# Mutating a minibinder against a bacterial DUF523 domain-containing protein

The target is a bacterial DUF523 domain-containing protein, or possibly one domain of it: MSKILISACLAGFPVRYNGSDKKTVSEYLDIWHKENRLVTFCPELAAGFPTPRPSAEIIPSLSGRAVITQGARVIESSGTDVTEKYILGAWLALKMAKEHGCRFALLTEGSPSCGSQRVYNGQFNGQTTAGYGVVAELLLIHGIEVFAEHNISALVQRVSENDQQNREGVRERSRITPYYSE

The starting design is a 71-residue minibinder: DDDDDDDDDEETRRLRKKAAKAYKKLLKKAKKYSDDELYSLMFEIIADNGMSIEDLQVFLNFRRYMIKKRQ

Here is the predicted structure of the unmutated complex.
Amino acid sequence: MSKILISACLAGFPVRYNGSDKKTVSEYLDIWHKENRLVTFCPELAAGFPTPRPSAEIIPSLSGRAVITQGARVIESSGTDVTEKYILGAWLALKMAKEHGCRFALLTEGSPSCGSQRVYNGQFNGQTTAGYGVVAELLLIHGIEVFAEHNISALVQRVSENDQQNREGVRERSRITPYYSE
Amino acid sequence: DDDDDDDDDEETRRLRKKAAKAYKKLLKKAKKYSDDELYSLMFEIIADNGMSIEDLQVFLNFRRYMIKKRQ
Repeated sequence: MSKILISACLAGFPVRYNGSDKKTVSEYLDIWHKENRLVTFCPELAAGFPTPRPSAEIIPSLSGRAVITQGARVIESSGTDVTEKYILGAWLALKMAKEHGCRFALLTEGSPSCGSQRVYNGQFNGQTTAGYGVVAELLLIHGIEVFAEHNISALVQRVSENDQQNREGVRERSRITPYYSE
Repeated sequence: DDDDDDDDDEETRRLRKKAAKAYKKLLKKAKKYSDDELYSLMFEIIADNGMSIEDLQVFLNFRRYMIKKRQ
């Protein structure tokens, strides 16, 4: 059964209304909770950030891949460099995902850690650019597929496909057809 | 003036020793390789499925080195 790493904010908060998928998100989170698929984690709290956390952005206007492999920095609005805390938080999220066998992650969009399509552009002006946050990039590097709440339908499809592939792999190895099993 | 981790076991000390050797190898390569090649090596470190907390420390140390190299 496919496991899903989920940010603690999504697990504990009402799904944000932002268009077409509000009902679908709530319904699937309930189903997956009952199926024991959900693994809850908050990378920022695990790395020791306070709550509320100061806003932070990736500088220059790049993605979390650049933080990991190109020396880009995560900077709070105050000017404080928090890059290594964000990398540690991403590592701890990866460790949790691996320990529980998560193939998928459902993350909050927009943050320098969890953004799955968009990250803020490093100008502290409310604008985003295409790219992944630090957590999202580290999970992807390790073969974990990452989704945001607005594209949960794609996650639903991937979970269904992966569960079916696991069932087909078992049938293939057993050499038993479904119609003749006893 | 003391380490943050005073209660080390033998496995932890072994992993730290292995990590220190890996870091020295990376510094040796840094004399030969371009920055782009060195960043590619950093990608390989973090793509390792068996990455331990000690390997993360090697990664962070080498990342710091790369940043200082540009200063």

The site is mostly helical. The target offers a hydrophobic patch that includes Ile68, Ile87, Leu88, Trp91, Leu138 and Ile141, with polar residues such as Thr69, Gln70, Glu84 and His142 alongside. The binder covers it with Tyr39, Phe43 and Ile46 from helix 2, Met51 from the following loop, and Ile53, Leu56, Phe59 and Leu60 from helix 3. Binder Arg63 hydrogen-bonds to the target's backbone, and binder Arg64 forms a salt bridge with target Glu84.

All structures and outcomes here are computed rather than measured, so real binding may differ.

## Ser52Phe and Ile67Ser

With Ser52Phe and Ile67Ser included, the binder is predicted to fall far short of the starting design. Originally, Ser52 in the loop only grazes target Trp91, and Ile67 in helix 3 grazes target Gly71. The mutant cannot be placed reliably on the target, and such light contacts don't explain the loss or show which mutation causes it.

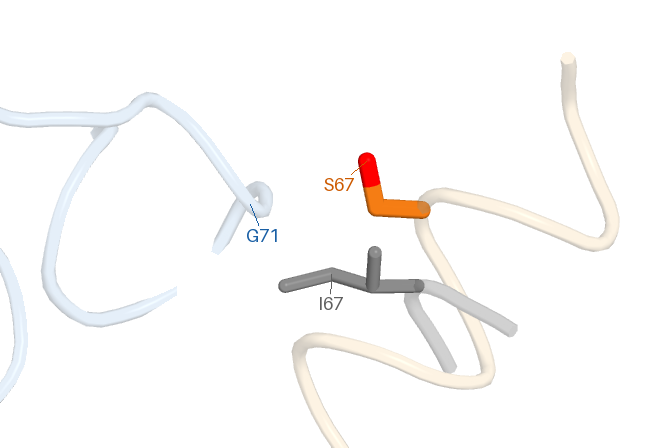
Ile67Ser near target Gly71, overlaid on the earlier pose, with the old side chain gray, the new one orange and the target blue. Here and below, any dashes link polar atoms that lie close in one sampled model; a bond that most other predictions lack is treated as absent in the text.

## Lys29Leu, Tyr39Phe and Ile67Leu

With Lys29Leu, Tyr39Phe and Ile67Leu, the modelled association deteriorates sharply. Lys29 in helix 1 has no consistent partner, Tyr39 rests against target Thr69 and Gln70, and Ile67 is peripheral. No dependable complex emerges, and this mutant alone cannot separate the three effects.

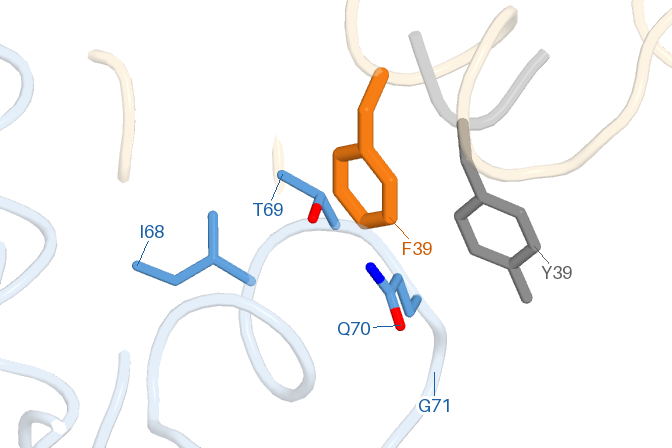
Tyr39Phe overlaid on the earlier pose, beside target Ile68, Thr69, Gln70 and Gly71.

## Gln57Ser

Gln57Ser seems to hurt predicted binding. Gln57 sits in helix 3 without a steady target contact, yet shortening it leaves the binder's placement uncertain. Serine's lower helix propensity is a possible reason, but the contacts offer none.

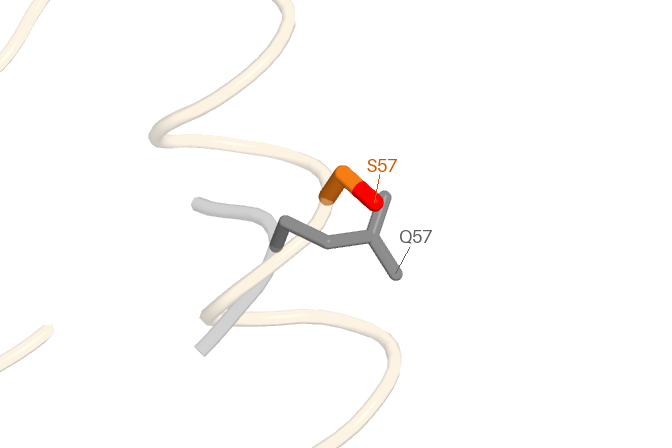
Gln57Ser, with no target residue close enough to draw.

## Tyr39Phe

In the presence of Tyr39Phe alone, computed binding appears greatly diminished. The mutation removes only the hydroxyl from the ring lying against target Thr69 and Gln70. Tyrosine has no identified hydrogen bond there, and the mutant has no trustworthy pose to inspect, so the cause is unclear.

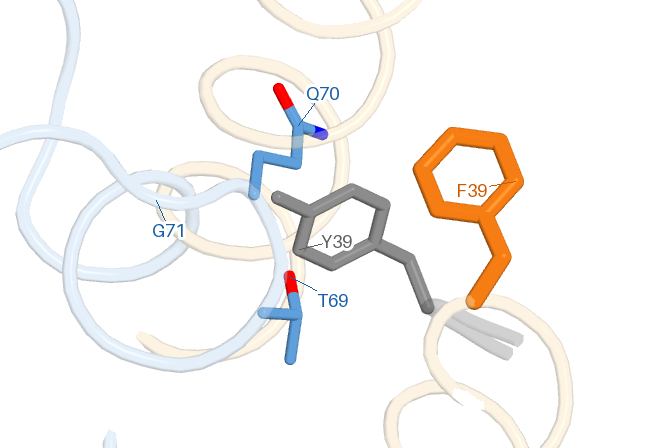
Tyr39Phe overlaid on the earlier pose, beside target Thr69, Gln70 and Gly71.

## Leu60Phe

The model suggests that Leu60Phe severely hinders recognition of the target. Leu60 in helix 3 sits against target Glu84 and Ile87. The starting interface may not accommodate a larger, stiffer side chain, although the mutant's position is too uncertain to confirm that.

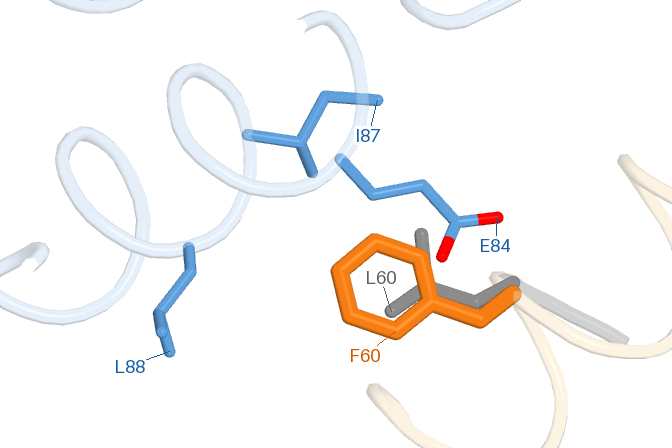
Leu60Phe beside target Glu84, Ile87 and Leu88.

## Leu60Phe and Arg70Gln

Introduced together, Leu60Phe and Arg70Gln give a predicted affinity that is badly compromised. Binder Arg70, at the end of helix 3, only brushes the target's Gln70. Again there is no convincing complex. Leu60Phe suffers a large loss by itself, so we learn only that glutamine doesn't rescue it.

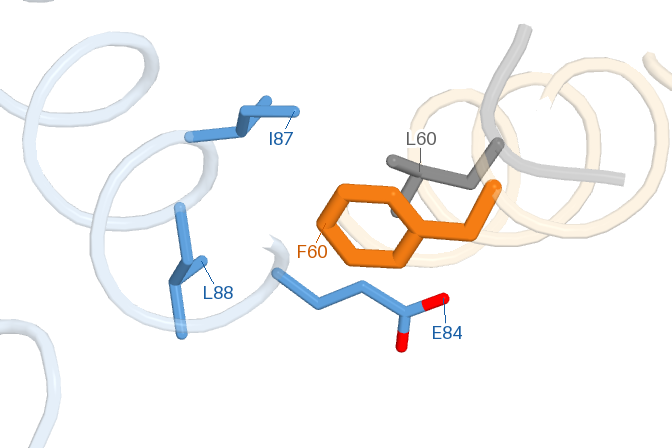
Leu60Phe in this double mutant, with target Glu84, Ile87 and Leu88.

## Lys24Arg and Leu60Phe

With Lys24Arg and Leu60Phe included, the binder is expected to trail the best design so far, still the starting sequence, by a wide margin. Lys24 in helix 1 makes no lasting target contact, and arginine keeps its charge. The binding mode remains unresolved, as with Leu60Phe alone.

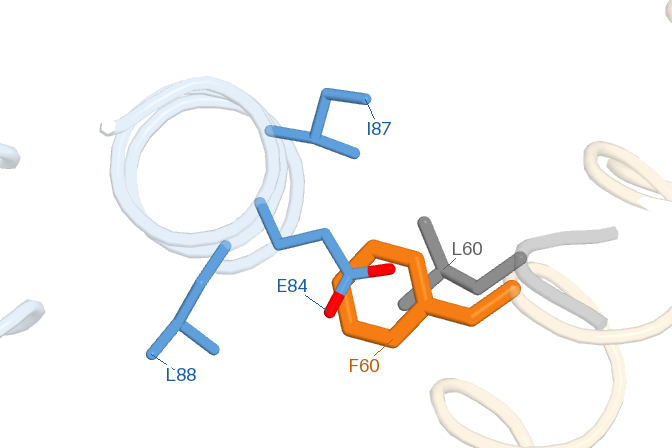
Leu60Phe shown against target Glu84, Ile87 and Leu88.

## Met42Leu, Asp55Phe and Leu60Phe

With Met42Leu, Asp55Phe and Leu60Phe, the modelled association improves, and all three are carried forward. Phe60 keeps leucine's contacts with target Glu84 and Ile87 and adds Leu88. Also in helix 3, Phe55 lightly touches target Trp91, where aspartate had no steady partner. In helix 2, Leu42 gives up methionine's faint contact with target Ile68.

The whole binder shifts. Its Phe43 gains target His142, and its Met51 makes a backbone hydrogen bond with target Trp91. Binder Ile46 also meets Trp91, while losing target Leu138 and a backbone hydrogen bond with His142. Binder Tyr39 leaves target Gln70.

Since Leu60Phe is harmful alone, one or both companions presumably allow a pose that suits the ring. No single mutation can take the credit.

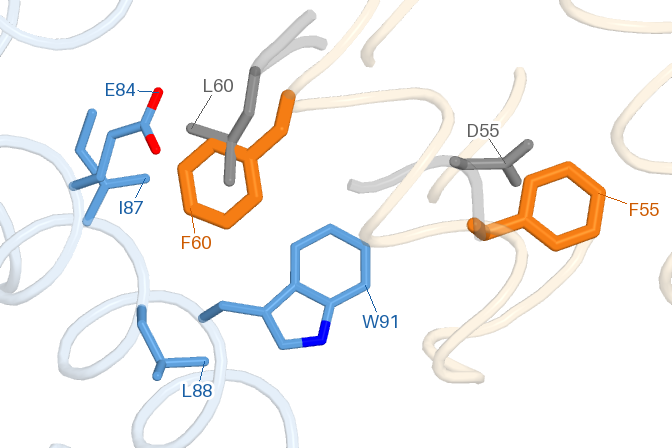
Leu60Phe and Asp55Phe with target Glu84, Ile87, Leu88 and Trp91.

## Tyr39Phe on the triple mutant

Tyr39Phe now seems to help predicted binding, and it joins the best design so far. Either ring lies against target Thr69. Elsewhere, binder Arg63 gains a hydrogen bond to the backbone of target Ile68 and a salt bridge with target Glu84, while binder Met51 loses its hydrogen bond with target Trp91.

The same mutation is very costly in the starting design. Perhaps the hydroxyl becomes dispensable once the ring no longer touches the target's polar Gln70. A mutation can be worth retesting after a pose changes.

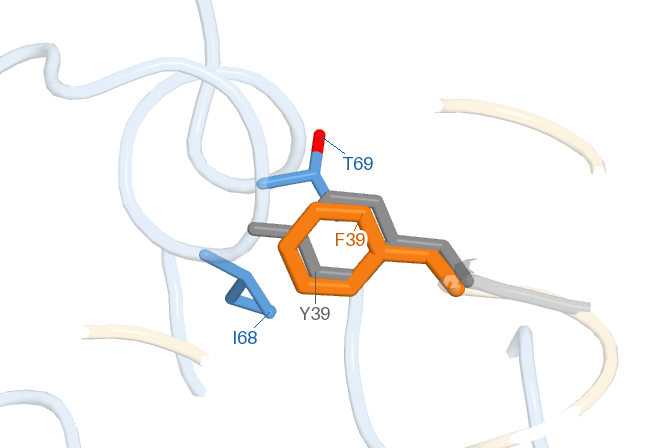
Tyr39Phe beside target Ile68 and Thr69.

## Phe55Arg

In the presence of Phe55Arg, computed binding appears much diminished, and the binder has no reliable placement. Phe55 only skims target Trp91, so lost contact hardly accounts for this. A positive charge may be unwelcome near target Lys95 and its hydrophobic neighbors.

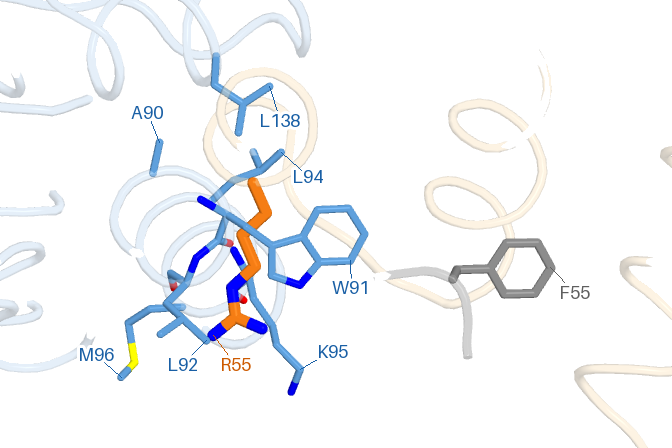
Phe55Arg overlaid on the earlier pose, with target residues including Trp91, Leu94 and Lys95.

## Phe60Asn

The model suggests that Phe60Asn strongly hinders recognition. The ring spans target Glu84, Ile87 and Leu88, whereas the mutant yields no credible complex. Small, polar asparagine probably cannot cover that largely greasy surface, and burying its amide would be costly.

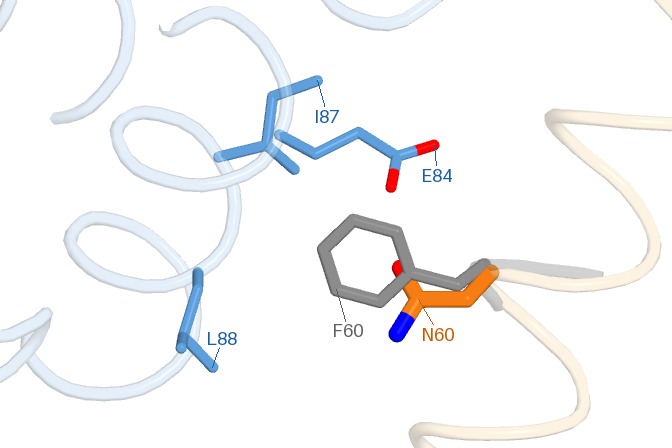
Phe60Asn overlaid on the earlier pose, beside target Glu84, Ile87 and Leu88.

## Ile46Arg

Introduced into helix 2, Ile46Arg gives a severely compromised predicted affinity. Ile46 nestles against target Trp91 and His142. Arginine's contacts can't be assigned, but a long, charged side chain plausibly fits poorly here and may be repelled by target Lys98.

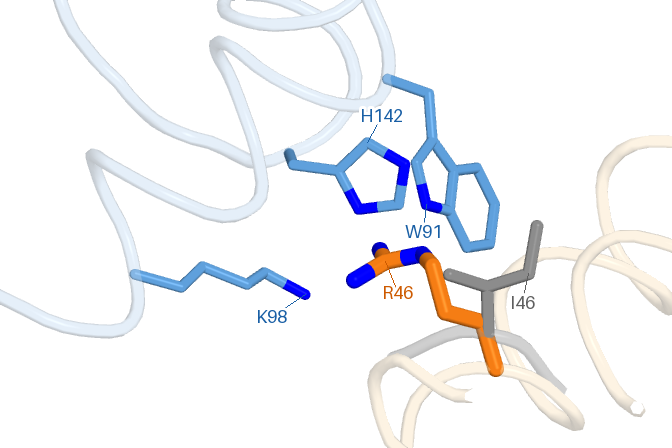
Ile46Arg overlaid on the earlier pose, with target Trp91, Lys98 and His142.

## Phe43Gln, Leu56Ile and Phe60Lys

As long as it carries Phe43Gln, Leu56Ile and Phe60Lys, the binder is expected to lag far behind the best design so far. Beforehand, Phe43 contacts target Ile68, Ile141 and His142, Leu56 contacts target Leu88 and Trp91, and Phe60 covers target Glu84, Ile87 and Leu88. Afterward there is no clear pose. Trading two rings for polar side chains is the likely problem, though the individual effects are unknown.

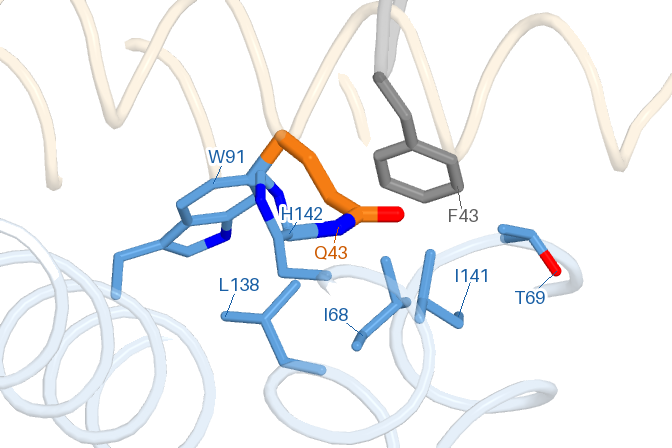
Phe43Gln among target Ile68, Thr69, Trp91, Leu138, Ile141 and His142.

## Phe43Leu and Met51Leu

With Phe43Leu and Met51Leu, the modelled association deteriorates steeply. Met51 reaches from the loop to target Trp91, Leu94 and Lys95, while Phe43 bridges target Ile68, Ile141 and His142. Both replacements are hydrophobic, yet the binder's position becomes uncertain, suggesting that shape or reach matters at one or both sites.

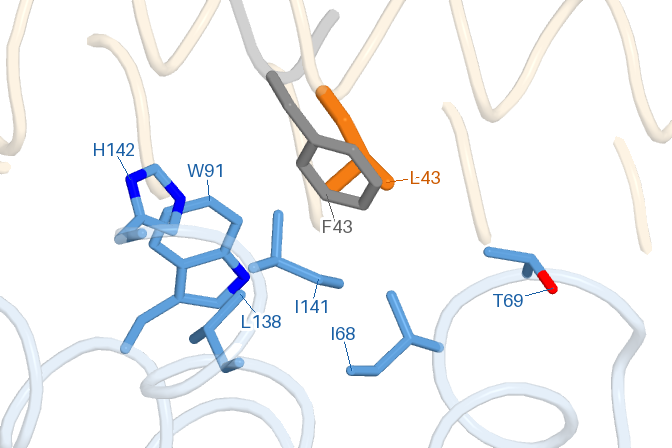
Phe43Leu among target Ile68, Thr69, Trp91, Leu138, Ile141 and His142.

## Ile46Val and Arg70Gln

Together, Ile46Val and Arg70Gln seem to help predicted binding, and both are kept. The smaller Val46 stays against target Trp91 but lets go of His142. Binder Arg70 had been leaning on target Gln70 and hydrogen-bonding to its backbone, and the new glutamine bonds to the backbone of target Thr69 instead. Valine may let helix 2 settle more comfortably, or glutamine may suit the rim better, but neither is tested alone.

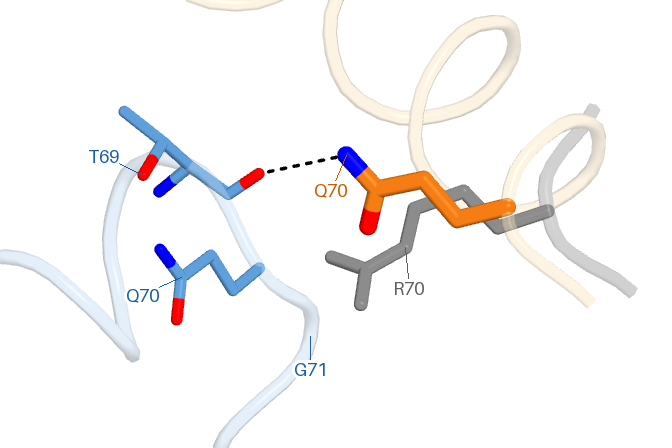
Binder Arg70Gln beside target Thr69, Gln70 and Gly71.

## Phe43Leu and Arg63Glu

In the presence of Phe43Leu and Arg63Glu, computed binding appears drastically diminished, with no dependable pose. Phe43 by now contacts target Ile68, Thr69, Trp91, Leu138, Ile141 and His142. Arg63 hydrogen-bonds to the target backbone at Val67 and Ile68, pairs with Glu84 and lies along Ile87. Glutamate cannot donate those bonds and should repel Glu84, though losing the ring may also contribute.

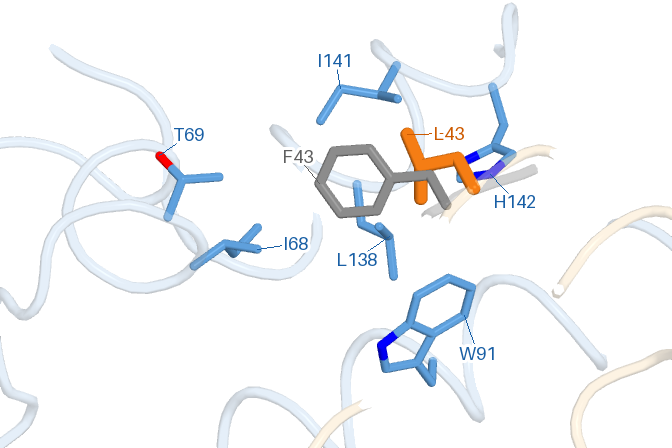
Phe43Leu overlaid on the earlier pose, with target residues including Ile68, Trp91, Ile141 and His142.

## Phe39Trp, Met51Gly and Phe60Leu

The model suggests that combining Phe39Trp, Met51Gly and Phe60Leu greatly hinders recognition. Trp39 retains the contact with target Thr69. Gly51, lacking a side chain, loses target Leu94 and only grazes Trp91 and Lys95. Leu60 keeps target Glu84 and Ile87 but misses Leu88. Backbone hydrogen bonds also disappear between binder Gly50 and target Lys95, and between binder Gln70 and target Thr69. Thinner hydrophobic coverage and a looser loop are plausible causes.

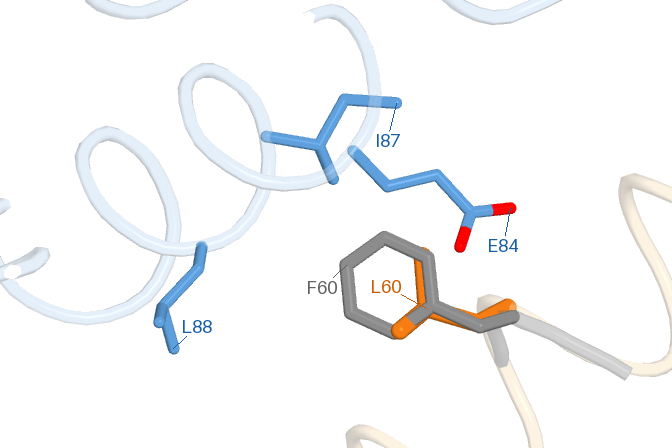
Phe60Leu beside target Glu84, Ile87 and Leu88.

## What this target wants from a binder

The overall best design carries Tyr39Phe, Met42Leu, Ile46Val, Asp55Phe, Leu60Phe and Arg70Gln. It has a confidently modelled interface and is predicted to bind far better than the starting design.

Its sequence is: DDDDDDDDDEETRRLRKKAAKAYKKLLKKAKKYSDDELFSLLFEIVADNGMSIEFLQVFFNFRRYMIKKQQ

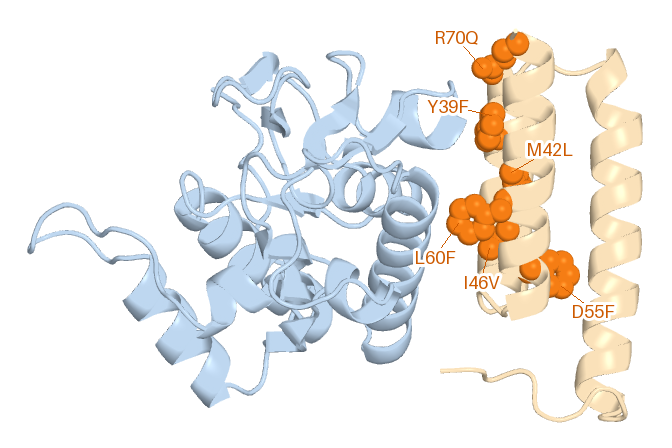
The final complex, with the target pale blue, the binder pale orange and side chains that differ from the start as orange spheres.

The predictions favor a broad hydrophobic face. Binder Phe43 covers the target around Ile68, Leu138 and Ile141, while binder Phe59 and Phe60 meet target Ile87. Binder Val46, Met51 and Leu56 gather around target Trp91, with a compact side chain at 46 and a long one at 51. Phenylalanine also suits binder positions 39 and 55.

Polar anchors complete the favored interface. Binder Arg63 and Arg64 pair with target Glu84, and binder Arg63 and Gln70 hydrogen-bond to the target's backbone.

The predictions disfavor arginine at binder positions 46 and 55, asparagine at 60 and, in the starting design, serine at 57. Replacing Phe43 or Met51, or reversing the charge at 63, also looks risky, although that evidence comes only from combined mutations. Finally, context matters: Phe39 and Phe60 are each disfavored alone in the starting design, and appear in improved designs only alongside Leu42 and Phe55.